# Tuning a minibinder against a beta-lactamase

The target is a beta-lactamase from Gemmatimonadota, possibly one domain of the full protein. Its site combines a hydrophobic patch on helices, strands and loops with a polar loop rich in aspartate.

Target sequence: MTRRAAALALALALASGPSRGQAPAARPAALSAVAFTRADTSRLHRTLDSIADAHHGVTGYAIHNLDTGERLSRRGDETFPTASLVKVPVMVTVYDLVAKGQLRLDDPLTLLEIDKVGGSGVLHLLHNGLGLTVRDATALMIAVSDNTATNLLLDRILIRRVWAKMEALGLPHTKVHHKVSTWASSVAPDSTRKYGLGVTTPTEMATLFGLIANGRAVSPAADSAMLALLDANQDGDRMQRYVTGVRNPHKTGSVDASRTECTIYFLQSRVVACALTRENADQLWTVDQEAHLTLGAIGRAVVAAWPRAVAPAVSPR

Starting binder, 64 residues: MKFSPLVAAAMVLAEIYKAKKENPGMSKKELEKQKQFLKKKYEKRYPGSPEIKKGLELAMKLID

A model of the two together, with the target as the first chain:
């Protein structure tokens, strides 16, 4: 029992506020005169493949400009370990159950010692008996990749409901297998031995991020809230490493031999980029380990391929 | 997006914990520099948020 846990619990009792509506949706361009600039996608493809070839591991990617329709991929239909990237499918399922009336964001959760797991996050450091909500746990799962929050949510929503939601979205290779660090909880032992916590393809994760960006994963309101959580993820050492001045909601994943990330770059157009690695030779947990640099180079090349948003040319007087 | 003070404090704590794990020899002066950097980062990212302000205050008290 720590004084830090008691202090944090007390402060939380004093905080509340109504949730505001959606973040700004993607601009409705159906009647707009604005044409979205297309990239030199053959050059981008060669650049991305050169980056992937130099990496000491297996790299897959899927890039989708949601506004021009341009797509590029490498190993796009191959399966990769997700590591914590699978927390995005978990979040989508939380919001789906809320939209169906089977869960409420304000439903209470209680932090108990049996729920605590190590790795990323901070809940495992807090006092047993701490009350939090499904909303808080979902925010922690996405913003700081909190493993304890993830397991609290998985106990509430069940792994097979994540499978069902991904299948309903046309994403049959995107699955979470078990609660974090609890392999005995696996509902798919063979896939767990091969992929660990979860599995996806670059194309399926890019599709999921595109659905969220377009308000079609659950609903426009839910998907706007999910984008806002992805905006709060502050892991900037990979696809954001060389990018400044661009809104980029994203989620990362890490295990010894895999680094994963999906992001949406809000340029003049909206560009989804997913990059997943496996069988990495560099397994260090340093900021500049090779896969982080590989993902950073991919992100830089993607952002360079399309124009940035420009400030309005005219202001009213 | 509004975060509760719990979530805000947890976000700041998680960043400091990550920095400590990546730099185990971090001095008290370096830790204080990291704290000020994170305060500025979150105040810029979430301007005027009383929840973020409370979360920052709680996180700074818990880190030493």
């Amino acid at each position: 029992m720590t004084r830090r846990a008691a202090a944090l619990a007390l402060a939380l009792a004093l905080a509340s506020g109504p949730s505001r509506g959606q973040a700004p949706a993607a601009r409705p361009a159906a009647l707009s005169a604005v044409a979205f600039t297309r990239a030199d996608t053959s050059r981008l493809h060669r650049t991305l493949d050169s980056i992937a070839d130099a990496h000491h591991g297996v790299t897959g990617y899927a890039i989708h400009n949601l506004d021009t329709g341009e797509r590029l991929s490498r190993r796009g239909d191959e399966t990769f370990p997700t590591a914590s990237l699978v927390k995005v499918p978990v979040m989508v399922t939380v919001y789906d159950l809320v939209a169906k009336g089977q869960l409420r964001l304000d439903d209470p959760l209680t932090l108990l010692e049996i729920d605590k797991v190590g790795g990323s996050g901070v809940l495992h450091l807090l006092h047993n008996g701490l009350g939090l909500t499904v909303r808080d746990a979902t925010a922690l799962m996405i913003a700081v990749s909190d493993n304890t929050a993830t397991n609290l949510l998985l106990d509430r929503i069940l792994i097979r409901r994540v499978w069902a939601k991904m299948e309903a979205l046309g994403l049959p290779h995107t699955k979470v297998h078990h609660k974090v660090s609890t392999w005995a909880s696996s509902v798919a032992p063979d896939s767990t031995r091969k992929y660990g916590l979860g599995v996806t393809t670059p194309t399926e994760m890019a599709t999921l991020f595109g659905l969220i960006a377009n308000g079609r994963a659950v609903s426009p309101a839910a998907d706007s809230a999910m984008l806002a959580l992805l905006d709060a993820n502050q892991d900037g050492d990979r696809m954001q490493r060389y990018v400044t001045g661009v809104r980029n909601p994203h989620k990362t994943g890490s295990v010894d031999a895999s680094r994963t990330e999906c992001t949406i770059y809000f340029l003049q157009s909206r560009v989804v980029a997913c990059a997943l690695t496996r069988e990495n030779a560099d397994q260090l947990w340093t900021v500049d380990q090779e896969a982080h640099l590989t993902l950073g180079a991919i992100g830089r090349a993607v952002v360079a391929a399309w124009p940035r948003a420009v400030a309005p040319a005219v202001s009213p007087r | 997006m509004k975060f509760s003070p719990l979530v805000a404090a947890a976000m700041v704590l998680a960043e400091i914990y990550k920095a400590k794990k990546e730099n185990p020899g971090m001095s008290k002066k370096e830790l204080e520099k990291q704290k000020q950097f994170l305060k500025k980062k979150y105040e810029k990212r979430y301007p005027g948020s009383p929840e973020i302000k409370k979360g920052l205050e709680l996180a700074m008290k818990l880190i030493d």

All structures and binding outcomes here are computed predictions, and none has been measured. Every swap is in the binder, and each mutant is compared with the current lead, the best design so far.

## L62F

Q: L62, in the binder's third helix, has no steady target contact. Is L62F likely to make the binder stickier?

A: No, likely unchanged, so leucine stays. The ring only grazes target L125, probably too little to matter.

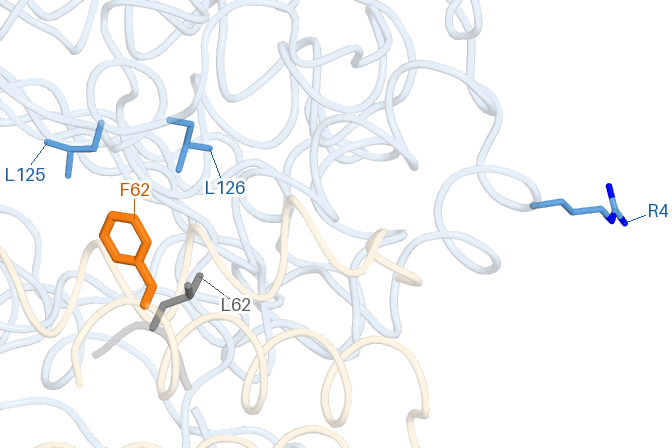
L62F near target R4, L125 and L126, with the old side chain gray, the new one orange and target residues blue. The close-ups each come from a single predicted structure, whose polar contacts are dashed; the text counts only contacts that most of the models share.

## M11Q

Q: M11, in the first helix, rests on target A143 and V144. Should I expect M11Q to boost binding?

A: No, expect a decline. Glutamine keeps A143 and hydrogen-bonds to the backbone of target A232, but loses V144. A polar amide may suit this greasy spot less well.

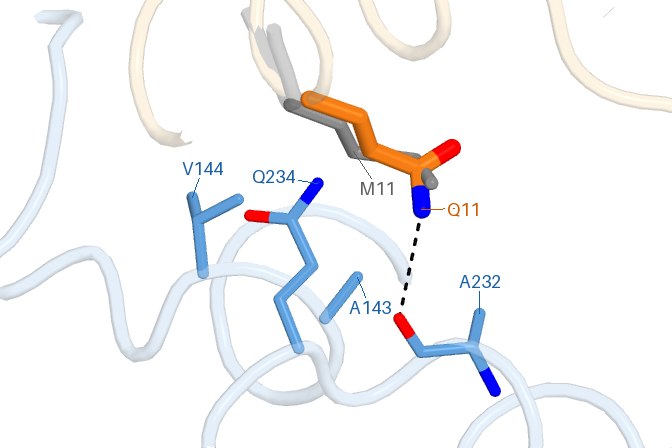
M11Q beside target A143, V144, A232 and Q234.

## V7E

Q: V7, in the first helix, nestles against target D136, A139 and L140. Is predicted binding lower or higher after V7E?

A: Much lower, and the binder can no longer be placed reliably. The likely cause is a negative charge pushed against hydrophobic residues and an aspartate.

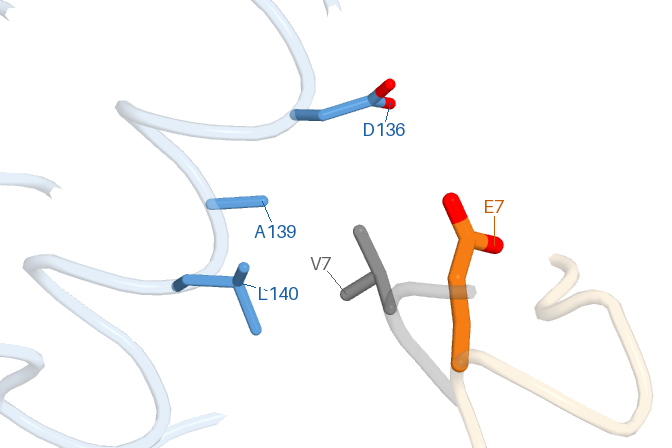
V7E beside target D136, A139 and L140.

## A14W, E15L and L58Y

Q: In the first helix, A14 touches target V144 and E15 brushes target Q234, while third-helix L58 has no steady contact. Are A14W, E15L and L58Y together likely to make the binder stickier?

A: No, likely less sticky. W14 meets target V144, Q234 and D235, L15 still brushes Q234, and Y58 reaches target L126. However, the binder shifts, and its R45 loses a hydrogen bond to the backbone of target D231. Added bulk may be responsible, though no single swap can be blamed.

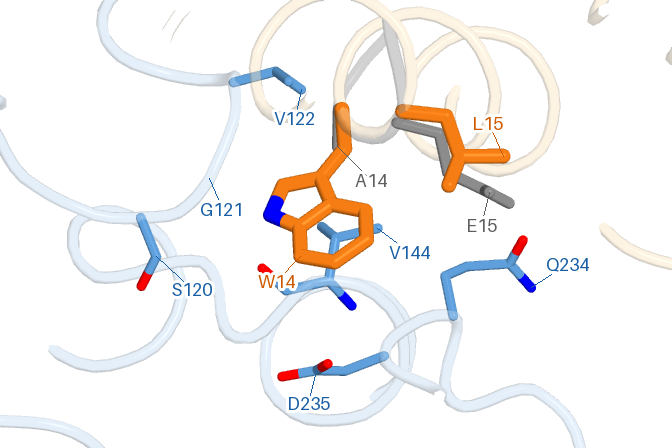
A14W and E15L near target S120, G121, V122, V144, Q234 and D235.

## S4R

Q: S4, in the opening loop, hydrogen-bonds to target D136. Should I expect S4R to boost binding?

A: No, expect a decline. Arginine forms a salt bridge with D136, but binder V7 loses target A139. Small serine may allow a closer fit.

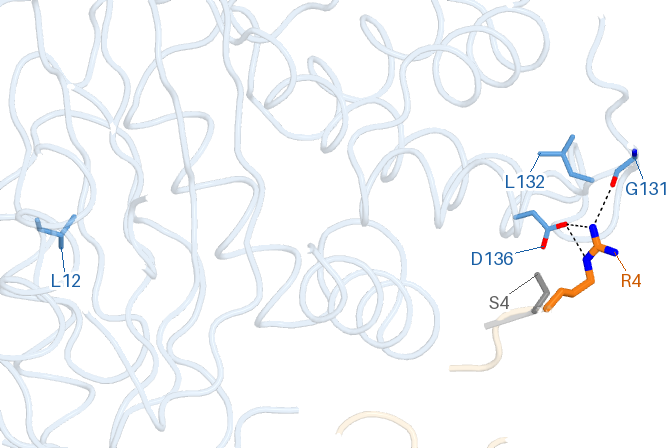
S4R near target L12, G131, L132 and D136.

## F3Y

Q: F3, in the same loop, lies against target A139 and A232. Is predicted binding lower or higher after F3Y?

A: Lower. Tyrosine keeps A139 but loses A232, although binder Y42 and the M11 backbone gain hydrogen bonds to target Q234. The added hydroxyl probably fits poorly between the nonpolar alanines.

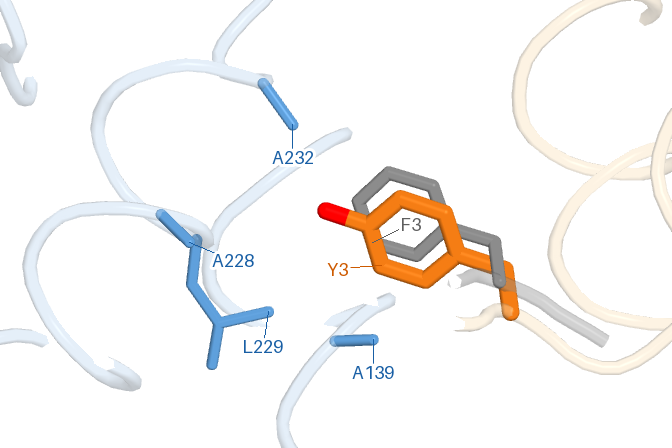
F3Y beside target A139, A228, L229 and A232.

## F3H

Q: The current lead still has F3 spanning target A139 and A232. Is F3H likely to make it stickier?

A: No, likely less sticky. The same hydrogen bonds to target Q234 appear, but histidine only skims A232. Its smaller, more polar ring seems unable to fill the space.

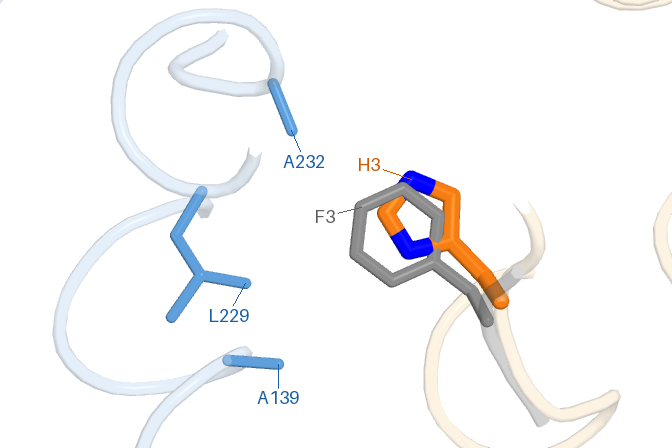
F3H beside target A139, L229 and A232.

## I52M

Q: I52, in the third helix, makes no lasting target contact. Should I expect I52M to boost binding?

A: Yes, a boost is likely, and this mutant replaces the starting design as the current lead. M52 makes no lasting contact either, while binder Y42 and the M11 backbone gain hydrogen bonds to target Q234. Those also appear with F3Y and F3H, so contacts alone do not explain the gain.

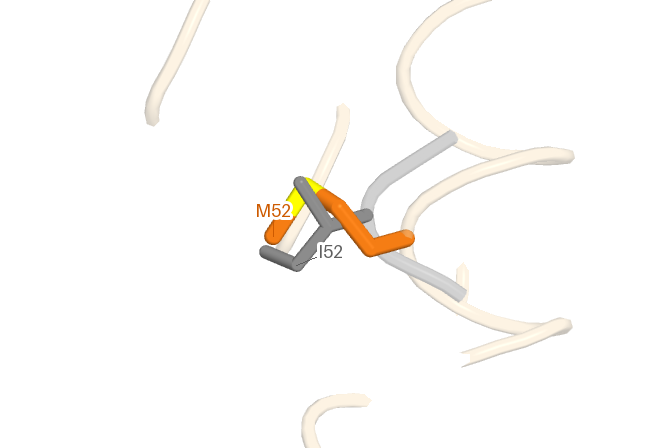
I52M, with no target residue close enough to draw.

## Y42H

Q: Y42, in the second helix, now hydrogen-bonds to target Q234. Is predicted binding lower or higher after Y42H?

A: Lower. Histidine hardly reaches Q234, and the binder's M11 backbone loses its bond there too. Tyrosine's length probably helps hold this glutamine in place.

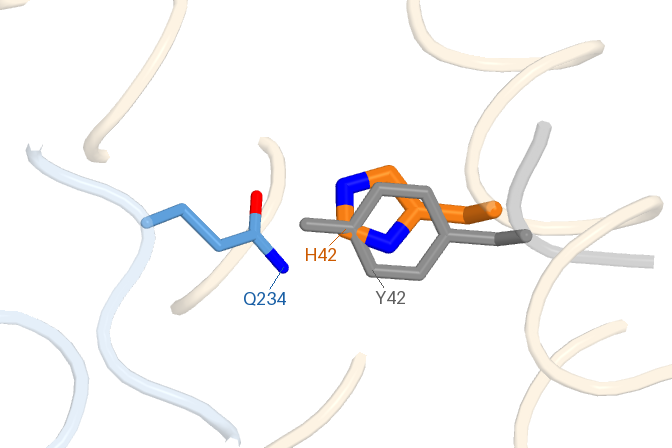
Y42H beside target Q234.

## F3R, S4G and A14D

Q: F3 touches target A139 and A232, S4 bonds to target D136, and A14 meets target V144. Are F3R, S4G and A14D together likely to make the binder stickier?

A: No, likely far less sticky, with no dependable bound arrangement. Charges facing nonpolar surfaces and the missing serine hydroxyl could all contribute.

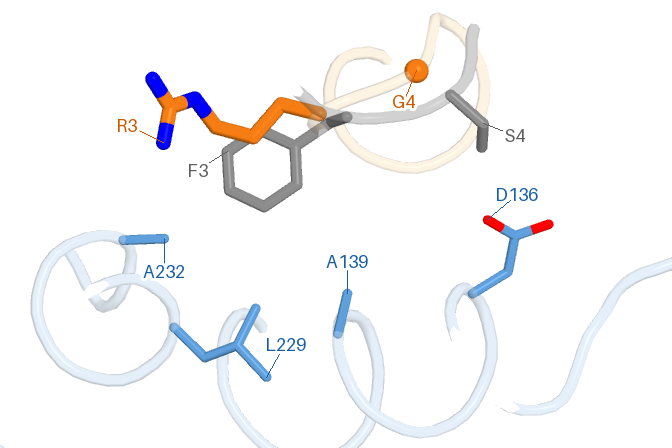
F3R and S4G near target D136, A139, L229 and A232.

## Y17L

Q: Y17, in the first helix, only grazes target L125 in the current lead. Should I expect Y17L to boost binding?

A: Yes, a boost is likely, and the swap is kept. Leucine lightly touches target V122 and L125. A compact nonpolar side chain may suit this hydrophobic edge, though such faint contacts explain little.

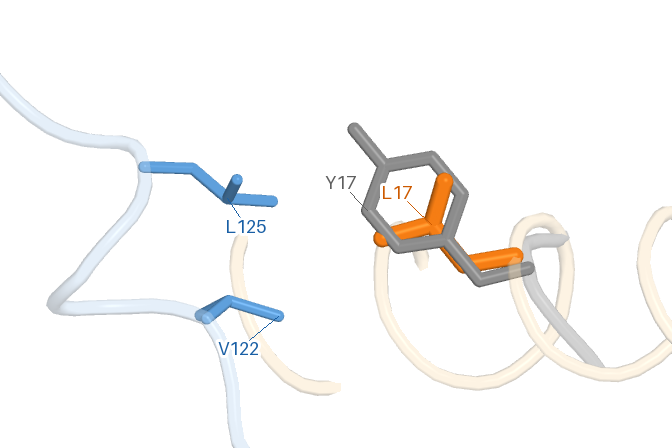
Y17L beside target V122 and L125.

## E15M

Q: E15 now leans on target Q234. Is predicted binding lower or higher after E15M?

A: Much lower. Methionine keeps that contact, binder M11 joins it, and binder K18 gains a salt bridge to target D235. But the binder shifts, its V7 leaves target A139, and its R45 loses the bond to target D231. These losses seem to outweigh the gains.

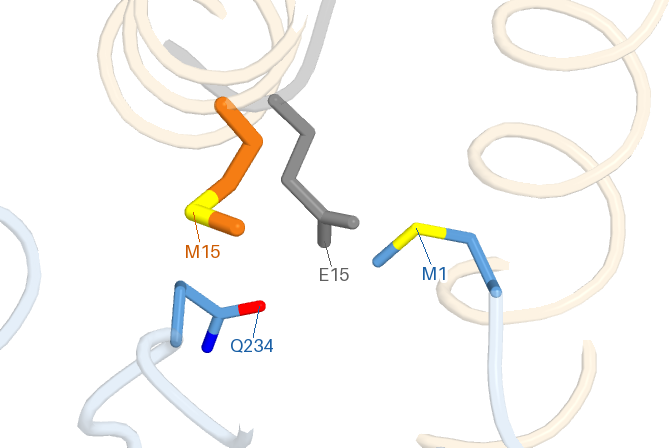
E15M near target M1 and Q234.

## F3T

Q: F3 still sits on target A139 and A232. Is F3T likely to make the binder stickier?

A: No, likely far less sticky. Threonine finds no steady contact, and the binder moves, bringing its M1 onto A232. As with tyrosine and histidine, the result suggests a need for a large, wholly nonpolar side chain.

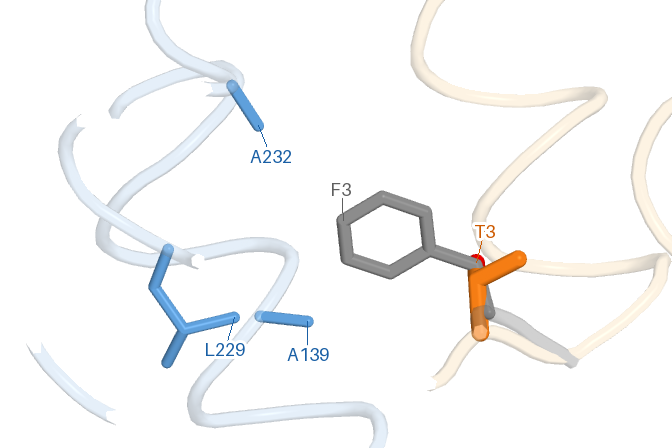
F3T beside target A139, L229 and A232.

## R45Y

Q: R45, in the second helix, hydrogen-bonds to the backbone of target D231. Should I expect R45Y to boost binding?

A: No, expect a decline. Tyrosine rests against target R317 instead. Arginine's long, flexible hydrogen-bond donor is presumably better suited to reaching the backbone.

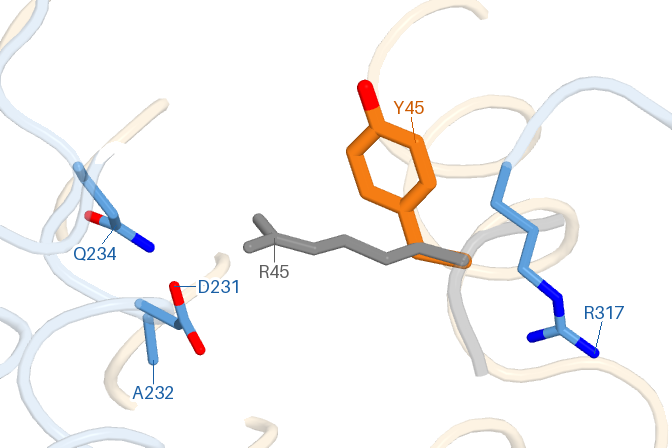
R45Y near target D231, A232, Q234 and R317.

## A14H, E22Q and M60F

Q: A14 touches target V144, first-helix E22 lies on target V287 near the like-charged D237, and third-helix M60 has no steady contact. Is predicted binding lower or higher after A14H, E22Q and M60F?

A: Higher, and all three enter the current lead. H14 keeps V144, Q22 keeps V287, F60 has no steady contact, and binder K18 gains a salt bridge to target D235. Relief of charge repulsion is a plausible reason, but the swaps are not tested separately.

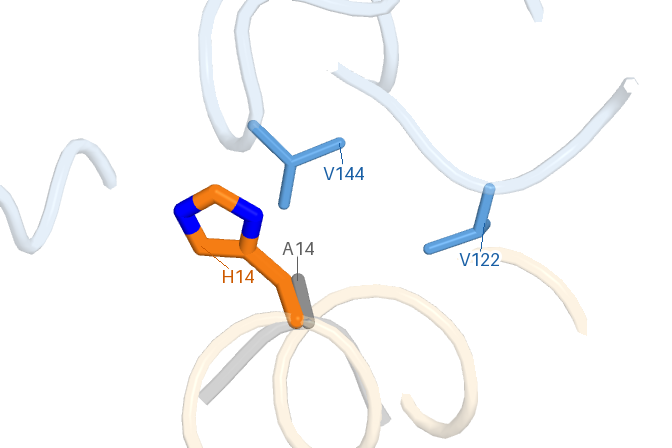
A14H beside target V122 and V144.

## E15M alongside H14, Q22 and F60

Q: E15 still leans on target Q234, now with H14 as its neighbor. Is E15M likely to make this binder stickier?

A: Yes, likely stickier, and the swap is kept. Binder M15, M11 and Y42 gather against Q234, and H14 hydrogen-bonds to target D235, although M11 gives up target A143. This time the binder stays seated, which suggests that the three preceding swaps let it accommodate methionine.

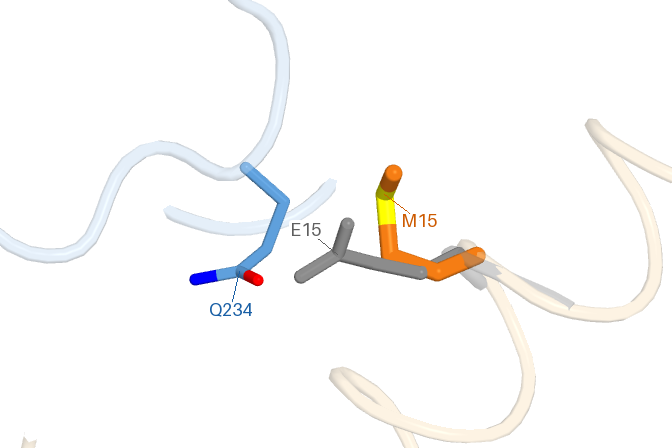
E15M beside target Q234.

## Y46N

Q: Y46, in the loop after the second helix, only brushes target A232. Should I expect Y46N to boost binding?

A: No, expect a steep decline. Asparagine makes no steady contact, but losing so light a touch hardly explains the drop. The ring may support the binder's own fold.

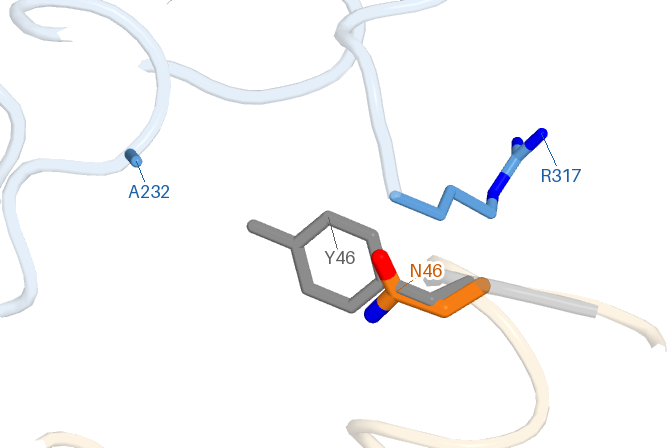
Y46N near target A232 and R317.

## The final design

The best design carries A14H, E15M, Y17L, E22Q, I52M and M60F, and is predicted to bind far better than the start.

Final sequence: MKFSPLVAAAMVLHMILKAKKQNPGMSKKELEKQKQFLKKKYEKRYPGSPEMKKGLELAFKLID

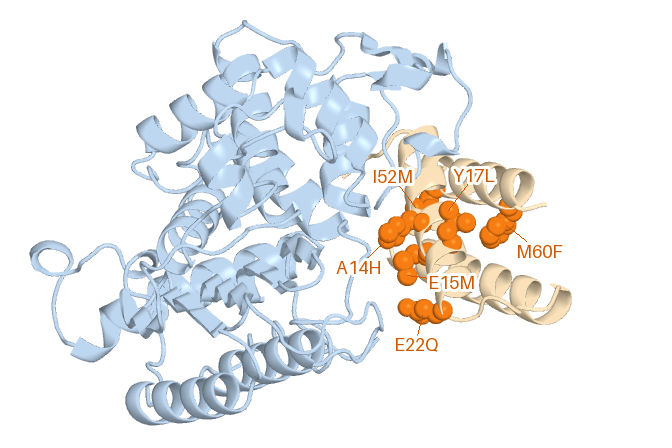
The final complex, with the target pale blue, the binder pale orange and side chains that differ from the start as orange spheres.

## What this target wants

On the target's hydrophobic patch, the predictions favor phenylalanine at binder position 3 against A139 and A232, a small hydrogen-bonding serine at 4 for D136, and nonpolar valine at 7. Leucine at 17 is preferred to tyrosine at the edge.

Around target Q234, they favor methionine at 11 and tyrosine at 42, with methionine at 15 helping only once H14, Q22 and F60 are present. The target's acidic D235 and D237 are met by binder H14 and the positive K18, with neutral Q22 nearby. Binder R45, Y46 and M52 are also favored, despite little direct contact in the final model.

The predictions argue against charged or more polar side chains on the hydrophobic patch, shorter ones at 3, 42 or 46, and swaps that add contacts while unseating the binder.